The starting design was a 119-residue nanobody (VHH) directed at an anti-sigma factor antagonist from Clostridia. All structures and binding outcomes described here were computed, not measured.

Target sequence: MNITHNYNPSTNTWEVSLSGEVDVYSAPQLKEVLHSLLDQHNSSIVIDCQDLKYIDSTGLGVLIGVLKRVKDNNGNISIKNLKPYIKKIFTITGLDKIFLIEVQE

Starting design: QVQLQESGGGLVQPGGSLRLSCAASGFTVGGSFLSWVRQAPGEGREWVSSIFPFGDYAYYADSVKGRFTIARDNVKNTLYLLMDSLKSDDTAVYYCARINYGPRPEISWGQGTQVTVSS

This is the structural model for those sequences.
Amino acid sequence: MNITHNYNPSTNTWEVSLSGEVDVYSAPQLKEVLHSLLDQHNSSIVIDCQDLKYIDSTGLGVLIGVLKRVKDNNGNISIKNLKPYIKKIFTITGLDKIFLIEVQE
Amino acid sequence: QVQLQESGGGLVQPGGSLRLSCAASGFTVGGSFLSWVRQAPGEGREWVSSIFPFGDYAYYADSVKGRFTIARDNVKNTLYLLMDSLKSDDTAVYYCARINYGPRPEISWGQGTQVTVSS
Repeated sequence: MNITHNYNPSTNTWEVSLSGEVDVYSAPQLKEVLHSLLDQHNSSIVIDCQDLKYIDSTGLGVLIGVLKRVKDNNGNISIKNLKPYIKKIFTITGLDKIFLIEVQE
Repeated sequence: QVQLQESGGGLVQPGGSLRLSCAASGFTVGGSFLSWVRQAPGEGREWVSSIFPFGDYAYYADSVKGRFTIARDNVKNTLYLLMDSLKSDDTAVYYCARINYGPRPEISWGQGTQVTVSS
């Protein structure tokens, strides 16, 4: 798993790129990074998943925990470029109703 | 081997209540991301509710919010859907679903249980 991030002050958002595989071994790193970003600026997050190949319930749990913090401060998490098989998981579990799933504009 | 078996469906009058059960084997309900999905005659599958394994976070489709409650019993290894204030639009086959994560992610479905709400 690789994660990069940049704060955009003009939109007050964290721009995050998430790549590789998020599982029980890499989810702690994802959790640490995302929560540390909110510790700096508790704002909305945009996550680019173009290179995300796999995510399990542990990784989804990290995202849900981060979403709770962001929403408590009136922000949202937007997710873009999900691969079709990952997007199907979001649809079946209803995660597409609580995250903002973006289509490339 | 992962298995899901729904039960508790039936015929009910509008305004009535039902409790659906999804008995799980081959995995632990408490550690799983589980969903209820329904399919009305001639329609596609519609997501109803999910429960997340950590912190008992539950969320619902707008069409059922305030009327349905998803819950799990880790001792019985069973997922529930408590349905109140049932309407004719709730008539469907109800499935529980588990996401199998791995090199070939796939969805495990139960066989479904019929809920019929008739006036």

Residues are numbered sequentially along each chain, not by an antibody scheme. The binder sat on a largely helical, hydrophobic surface. Its W47, S50 and Y59 hydrogen-bonded to the backbone of target T93, while its F33, F52 and Y57 covered a patch around target L60, I64 and L95. In CDR3, I99, P105 and I107 gathered around target I89 and I92, and Y101 reached target D56, S57, L60 and I89. Each candidate was made from the best design so far, called the parent.

## Candidate 1: F33Y, S35V, F52R, I107L

In the parent, F33 touched target L60, T93 and L95, and F52 touched L60, G61 and I64. Binder S35 grazed target I92 and T93, and I107 rested on I92. With these edits, the binder was predicted to rank far below the parent. No reliable pose emerged. Arginine on a hydrophobic patch was a plausible cause, but no edit could be singled out.

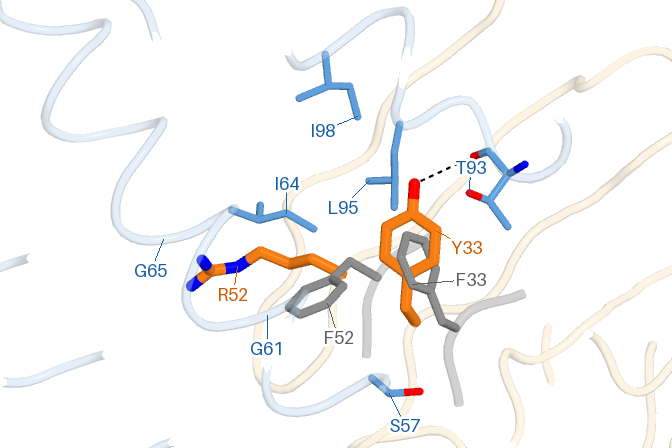
F33Y and F52R near target G61, I64, T93 and L95, with old side chains gray, new ones orange and target residues blue. The close-ups each come from a single predicted structure, whose polar contacts are dashed; a bond that most other predictions lack is treated as absent in the text.

## Candidate 2: G31S, F52E, Y57S, I107L

Binder G31 had no stable contact, F52 and Y57 shared target I64, Y57 also met K68, and I107 met I92. Predicted binding after these edits was far worse than the parent's. The binder could not be placed with confidence. Trading two aromatic rings for a charge and a small polar group probably left the hydrophobic patch poorly covered.

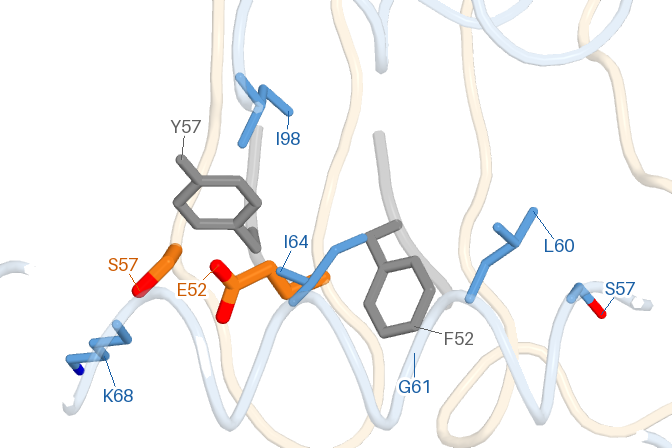
F52E and Y57S near target L60, G61, I64 and K68.

## Candidate 3: F33W, Y59L, P105V, I107L

Binder F33 and Y59 both lay against target T93 and L95, while P105 touched I89 and I107 touched I92. According to the model, these edits likely diminished binding. W33 added target S57 and I64, V105 added Y85 and L107 added K88. However, L59 lacked the hydrogen bond to T93, and binder F52 left L60 and G61. Those losses may have outweighed the additions.

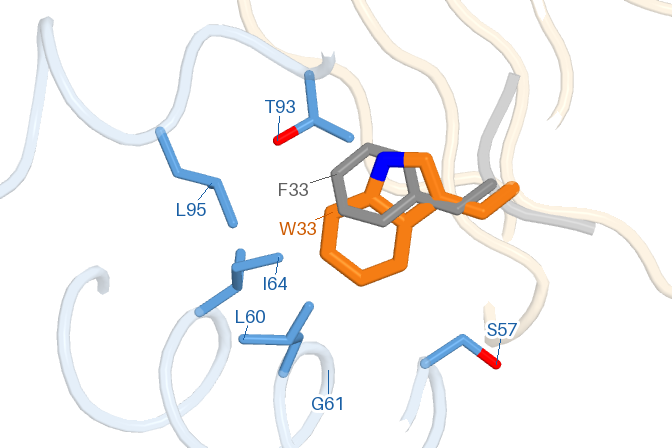
F33W among target S57, L60, I64, T93 and L95.

## Candidate 4: Y101F

This edit removed the hydroxyl from binder Y101, which lay against target D56, S57, L60 and I89. Predicted binding was greatly improved, and this became the parent. F101 kept D56, L60 and I89 and exchanged S57 for L95. Binder W47, F52 and P53 also gained contacts with target I92, L95 and S57, respectively. Burying a hydroxyl without a partner is costly, so a plain ring probably suited these nonpolar surroundings better.

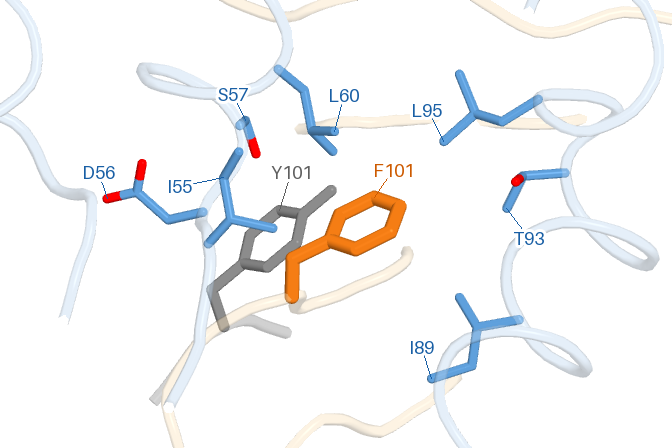
Y101F among target D56, S57, L60, I89 and L95.

## Candidate 5: I99V, F101G, P103A, P105F

Besides removing the new F101 ring, these edits changed binder I99, on target T93; P103, on Y54; and P105, on Y85 and I89. The resulting binder was predicted to rank far below the parent. V99 shifted to target I89 and F105 spread over Y54, Y85, I86 and I89, but G101 and A103 only brushed the target. Losing the ring at 101, and perhaps loosening the loop with glycine, was the likeliest explanation.

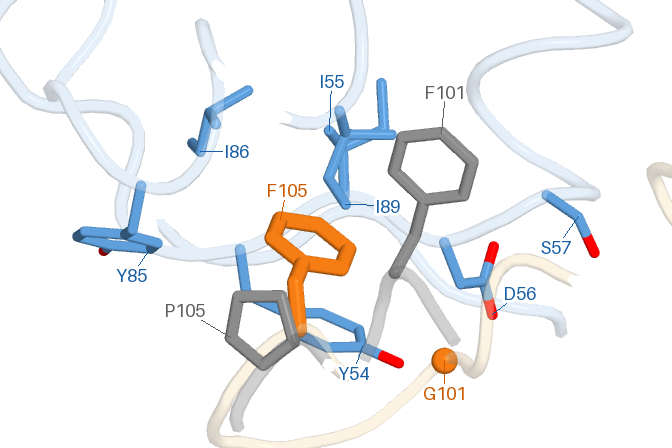
F101G and P105F near target Y54, D56, Y85 and I89.

## Candidate 6: Y59M

Binder Y59 hydrogen-bonded to the target T93 backbone and lay against T93, G94, L95 and I98. Computed binding after Y59M was far worse than the parent's. Methionine touched target I64, L95 and I98 but lost the hydrogen bond, and binder W47, F101 and P103 each lost a contact. Hydrophobic bulk alone apparently could not replace a ring that held a hydroxyl in place.

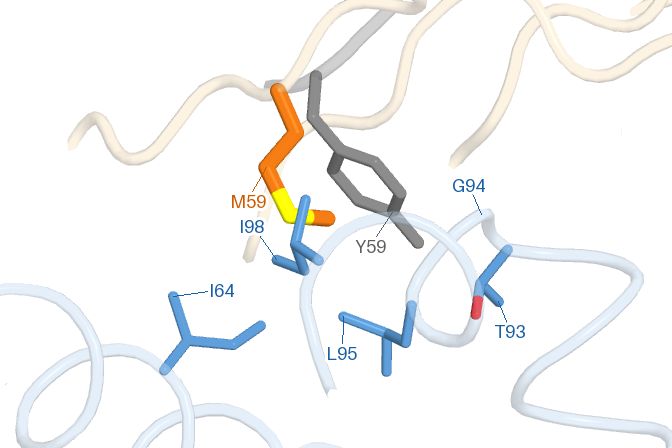
Y59M near target I64, T93, G94, L95 and I98.

## Candidate 7: P103V

Binder P103 rested on target Y54. The model suggested that P103V diminished binding. Valine only skimmed Y54, and binder W47 lost target I92. Proline often stacks well on aromatic rings and restrains a loop, and either property may have mattered.

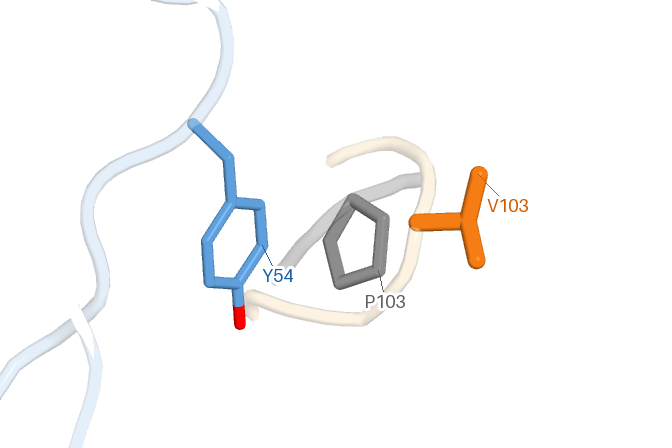
P103V beside target Y54.

## Candidate 8: F52L

Binder F52 covered target L60, G61, I64 and L95. Predicted binding under F52L was impaired. Leucine kept only I64, and binder W47 and P103 lost target I92 and Y54. Binder F33 picked up target S57 and L60, and S35 hydrogen-bonded to the I92 backbone, but in this parent those gains apparently did not offset the losses.

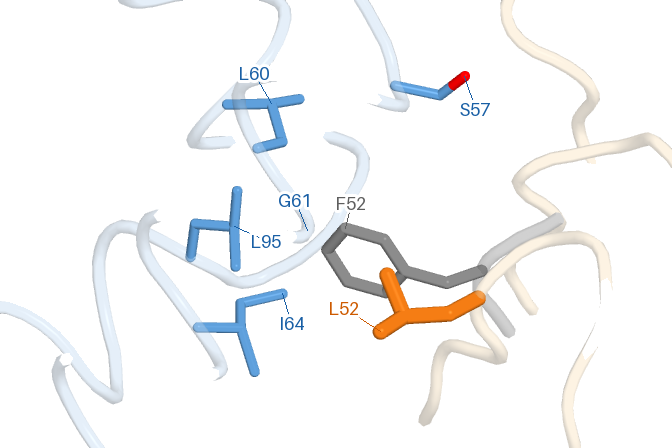
F52L near target L60, G61, I64 and L95.

## Candidate 9: Y57F

Binder Y57 leaned on target I64. With Y57F, the binder was predicted to rank alongside the parent, which was retained. Phenylalanine made the same contact, suggesting that the hydroxyl contributed little.

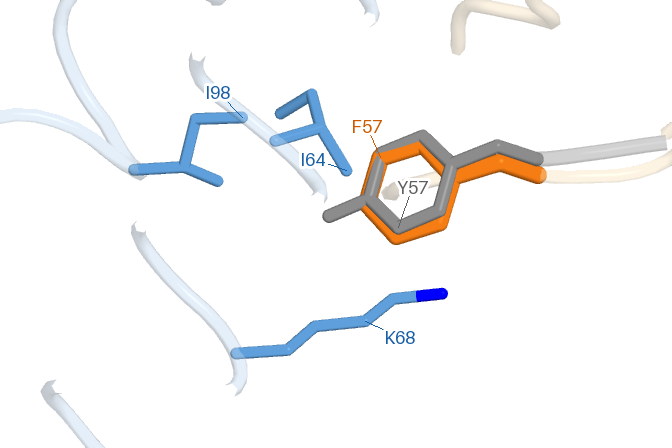
Y57F near target I64, K68 and I98.

## Candidate 10: F33V

Binder F33 sat against target T93 and L95. Modelled binding after F33V was worse than the parent's. Valine touched S57 and T93 but not L95. Among several nearby shifts, binder F52 lost target G61 and Y59 lost its hydrogen bond to T93. The larger ring may have both filled space and supported its neighbours.

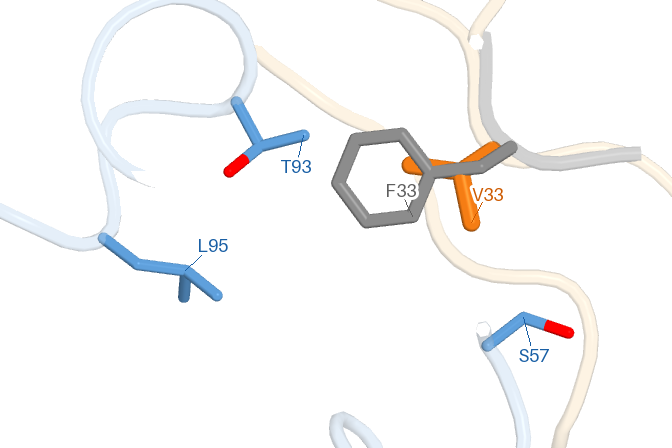
F33V near target S57, T93 and L95.

## Candidate 11: S35R

Binder S35 made only glancing contact with target T93. According to the model, S35R likely diminished binding greatly. There was no dependable pose to inspect, but a long, charged side chain probably did not fit so close to the centre of the interface.

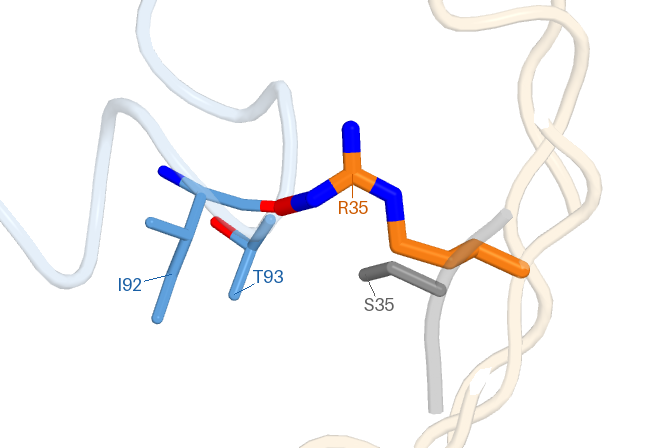
S35R near target I92 and T93.

## Candidate 12: Y57F, I99V, G102R, P105Y

Binder Y57 touched target I64, I99 touched T93, G102 grazed Y54, and P105 lay on Y85 and I89. Predicted binding was improved, and all four edits joined Y101F in the new parent.

F57 met target I64, K68 and I98, and V99 moved to I89. R102 formed a salt bridge with target D23 and lay against Y54. Y105 covered target Y54, Y85, I86 and I89 and hydrogen-bonded to the I55 backbone. Binder F101 lost I89 but gained a hydrogen bond from its backbone to Y54. A broader CDR3 footprint plausibly explained the gain, although no single edit could take the credit.

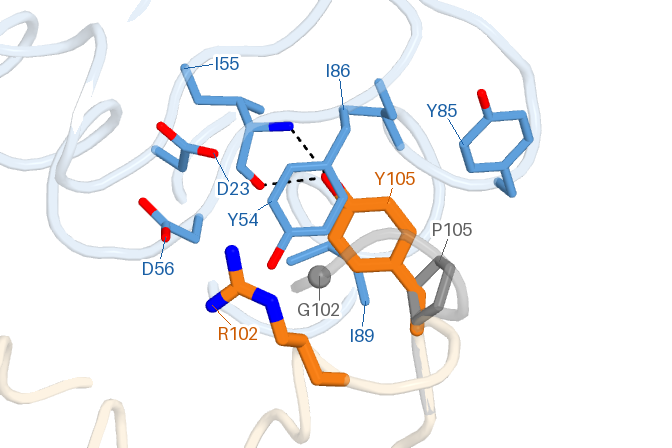
P105Y and G102R near target D23, Y54, I55, Y85 and I89.

## Candidate 13: Y59R

Binder Y59 still held the target T93 backbone and touched G94, L95 and I98. With Y59R, the binder was predicted to rank far below the parent. Arginine scarcely reached I98, and binder W47 also lost its hydrogen bond to T93. As with methionine, removing this tyrosine seemed to disrupt a central anchor.

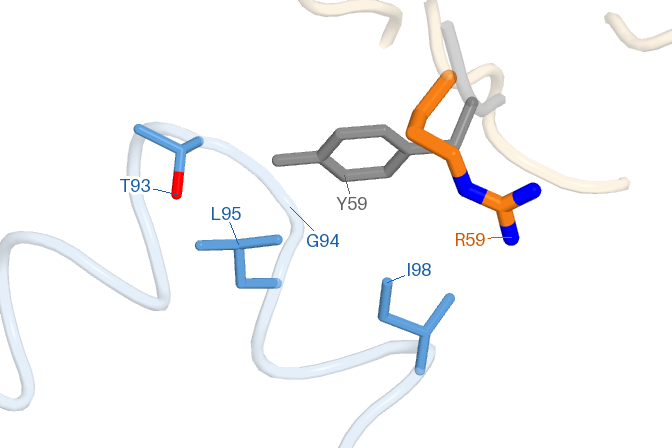
Y59R near target T93, G94, L95 and I98.

## Candidate 14: G55D

Binder G55 had no lasting contact with the target. Computed binding after G55D was on par with the parent's, and the edit was not kept. Aspartate only brushed target K68, probably too loosely for the opposite charges to help.

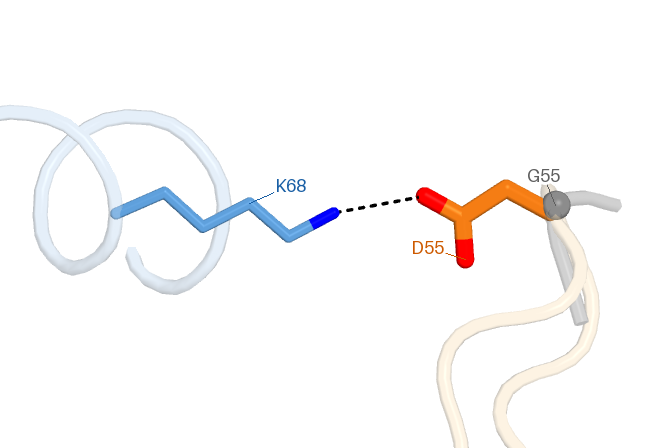
G55D beside target K68.

## Candidate 15: F52I

Binder F52 now lay across target S57, L60, G61 and I64. The model indicated that F52I likely had little effect on binding, and the parent stayed. Isoleucine merely grazed I64, while binder F33 gained target L60 and F57 lost I98. The contacts did not explain why this was tolerated when F52L was not, though the two edits had different parents.

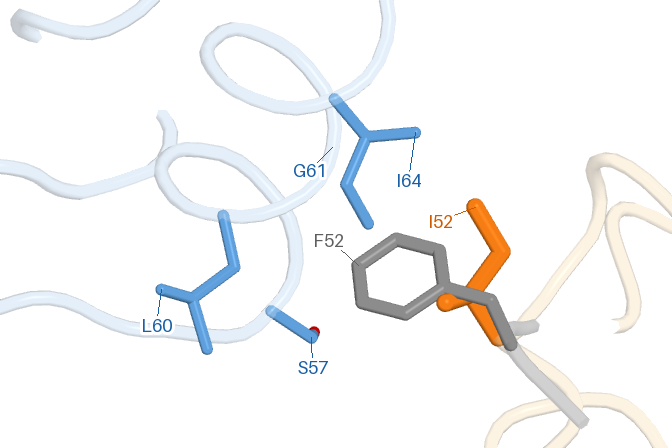
F52I near target S57, L60, G61 and I64.

## Candidate 16: F33S

Binder F33 still touched target T93 and L95. Predicted binding under F33S was impaired. Serine kept only a faint contact with T93, and binder F52 lost target G61. This echoed F33V and again suggested a need for bulk here.

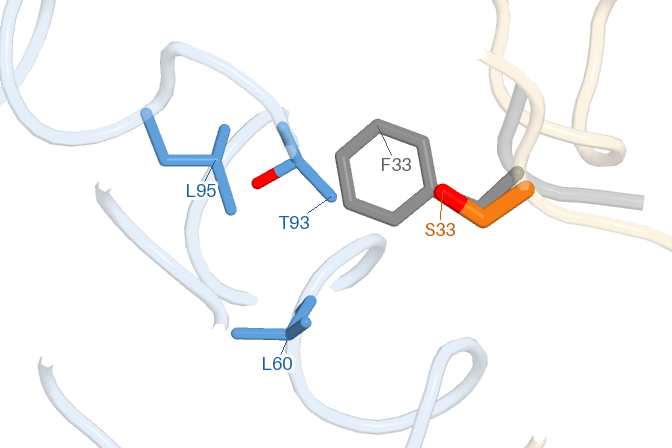
F33S near target L60, T93 and L95.

## Candidate 17: S35Y, F57Y, F101H, R102W

Binder S35 skimmed target I92 and T93, and F57 touched I64, K68 and I98. Binder F101 covered target D56, S57 and L60, and R102 paired with D23. With these edits, the binder was predicted to rank far below the parent. Y35 pressed on I92 and T93, Y57 lost I98, and binder W109 lost I92. H101 made no stable contact, while W102 took over its patch without a salt bridge. Crowding at 35 and a more polar ring at 101 were both plausible causes.

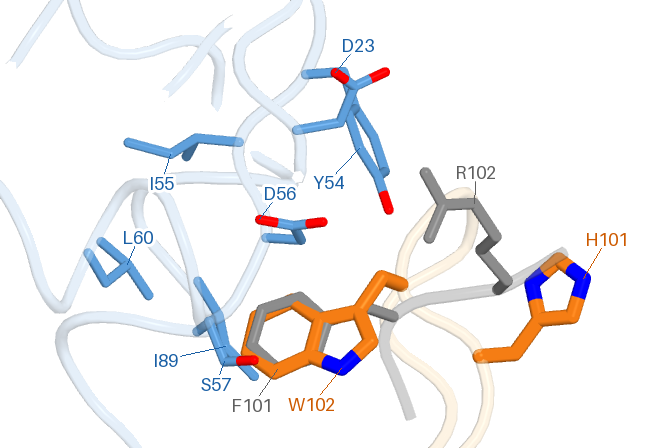
R102W and F101H near target D23, Y54, D56, S57 and L60.

## Candidate 18: R102K

Binder R102 bridged to target D23 and rested on Y54. Modelled binding after R102K was on par with the parent's, so arginine stayed. Lysine made no salt bridge and hardly touched Y54, which suggested that the bridge was dispensable.

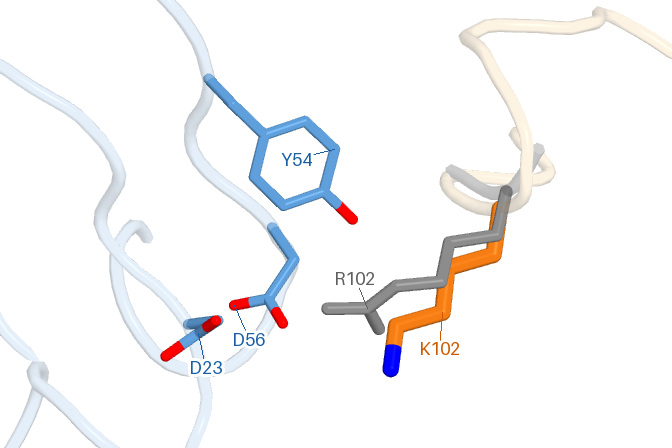
R102K near target D23, Y54 and D56.

## The best design

Candidate 12 was the best overall, carrying Y57F, I99V, Y101F, G102R and P105Y. It was predicted to bind far better than the start, with a confidently modelled interface.

Final sequence: QVQLQESGGGLVQPGGSLRLSCAASGFTVGGSFLSWVRQAPGEGREWVSSIFPFGDFAYYADSVKGRFTIARDNVKNTLYLLMDSLKSDDTAVYYCARVNFRPRYEISWGQGTQVTVSS

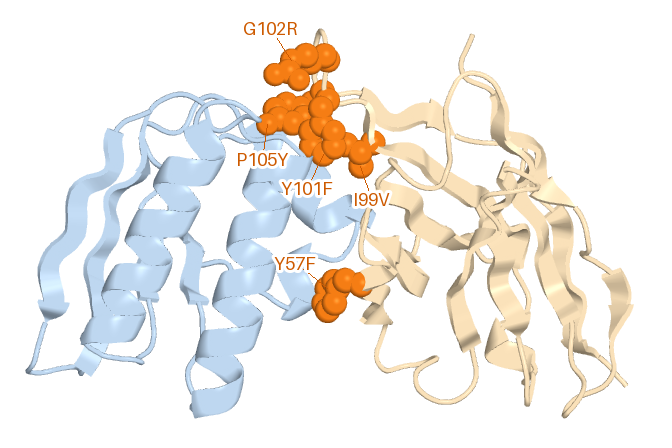
The final complex, with the target pale blue, the binder pale orange and side chains that differ from the start as orange spheres.

## What this target wants

The predictions favored hydrogen bonds from binder W47, S50 and Y59 to the target T93 backbone, surrounded by hydrophobic packing. The clearest preferences in the binder were tyrosine at 59 and phenylalanine at 101, so a hydroxyl was favored at one site and disfavored at the other. Phenylalanine at 33 and proline at 103 also outperformed their replacements. Phenylalanine was the safest choice at 52, although isoleucine matched it in the later parent, and either phenylalanine or tyrosine served at 57. A CDR3 with V99, Y105 and arginine or lysine at 102, spread toward target Y54 and Y85, was favored as a combination.

The predictions argued against replacing binder Y59, shrinking F33 or putting a large side chain at 35. Less certainly, because these came only in combined edits, they also argued against a charge at 52 and against glycine or histidine at 101.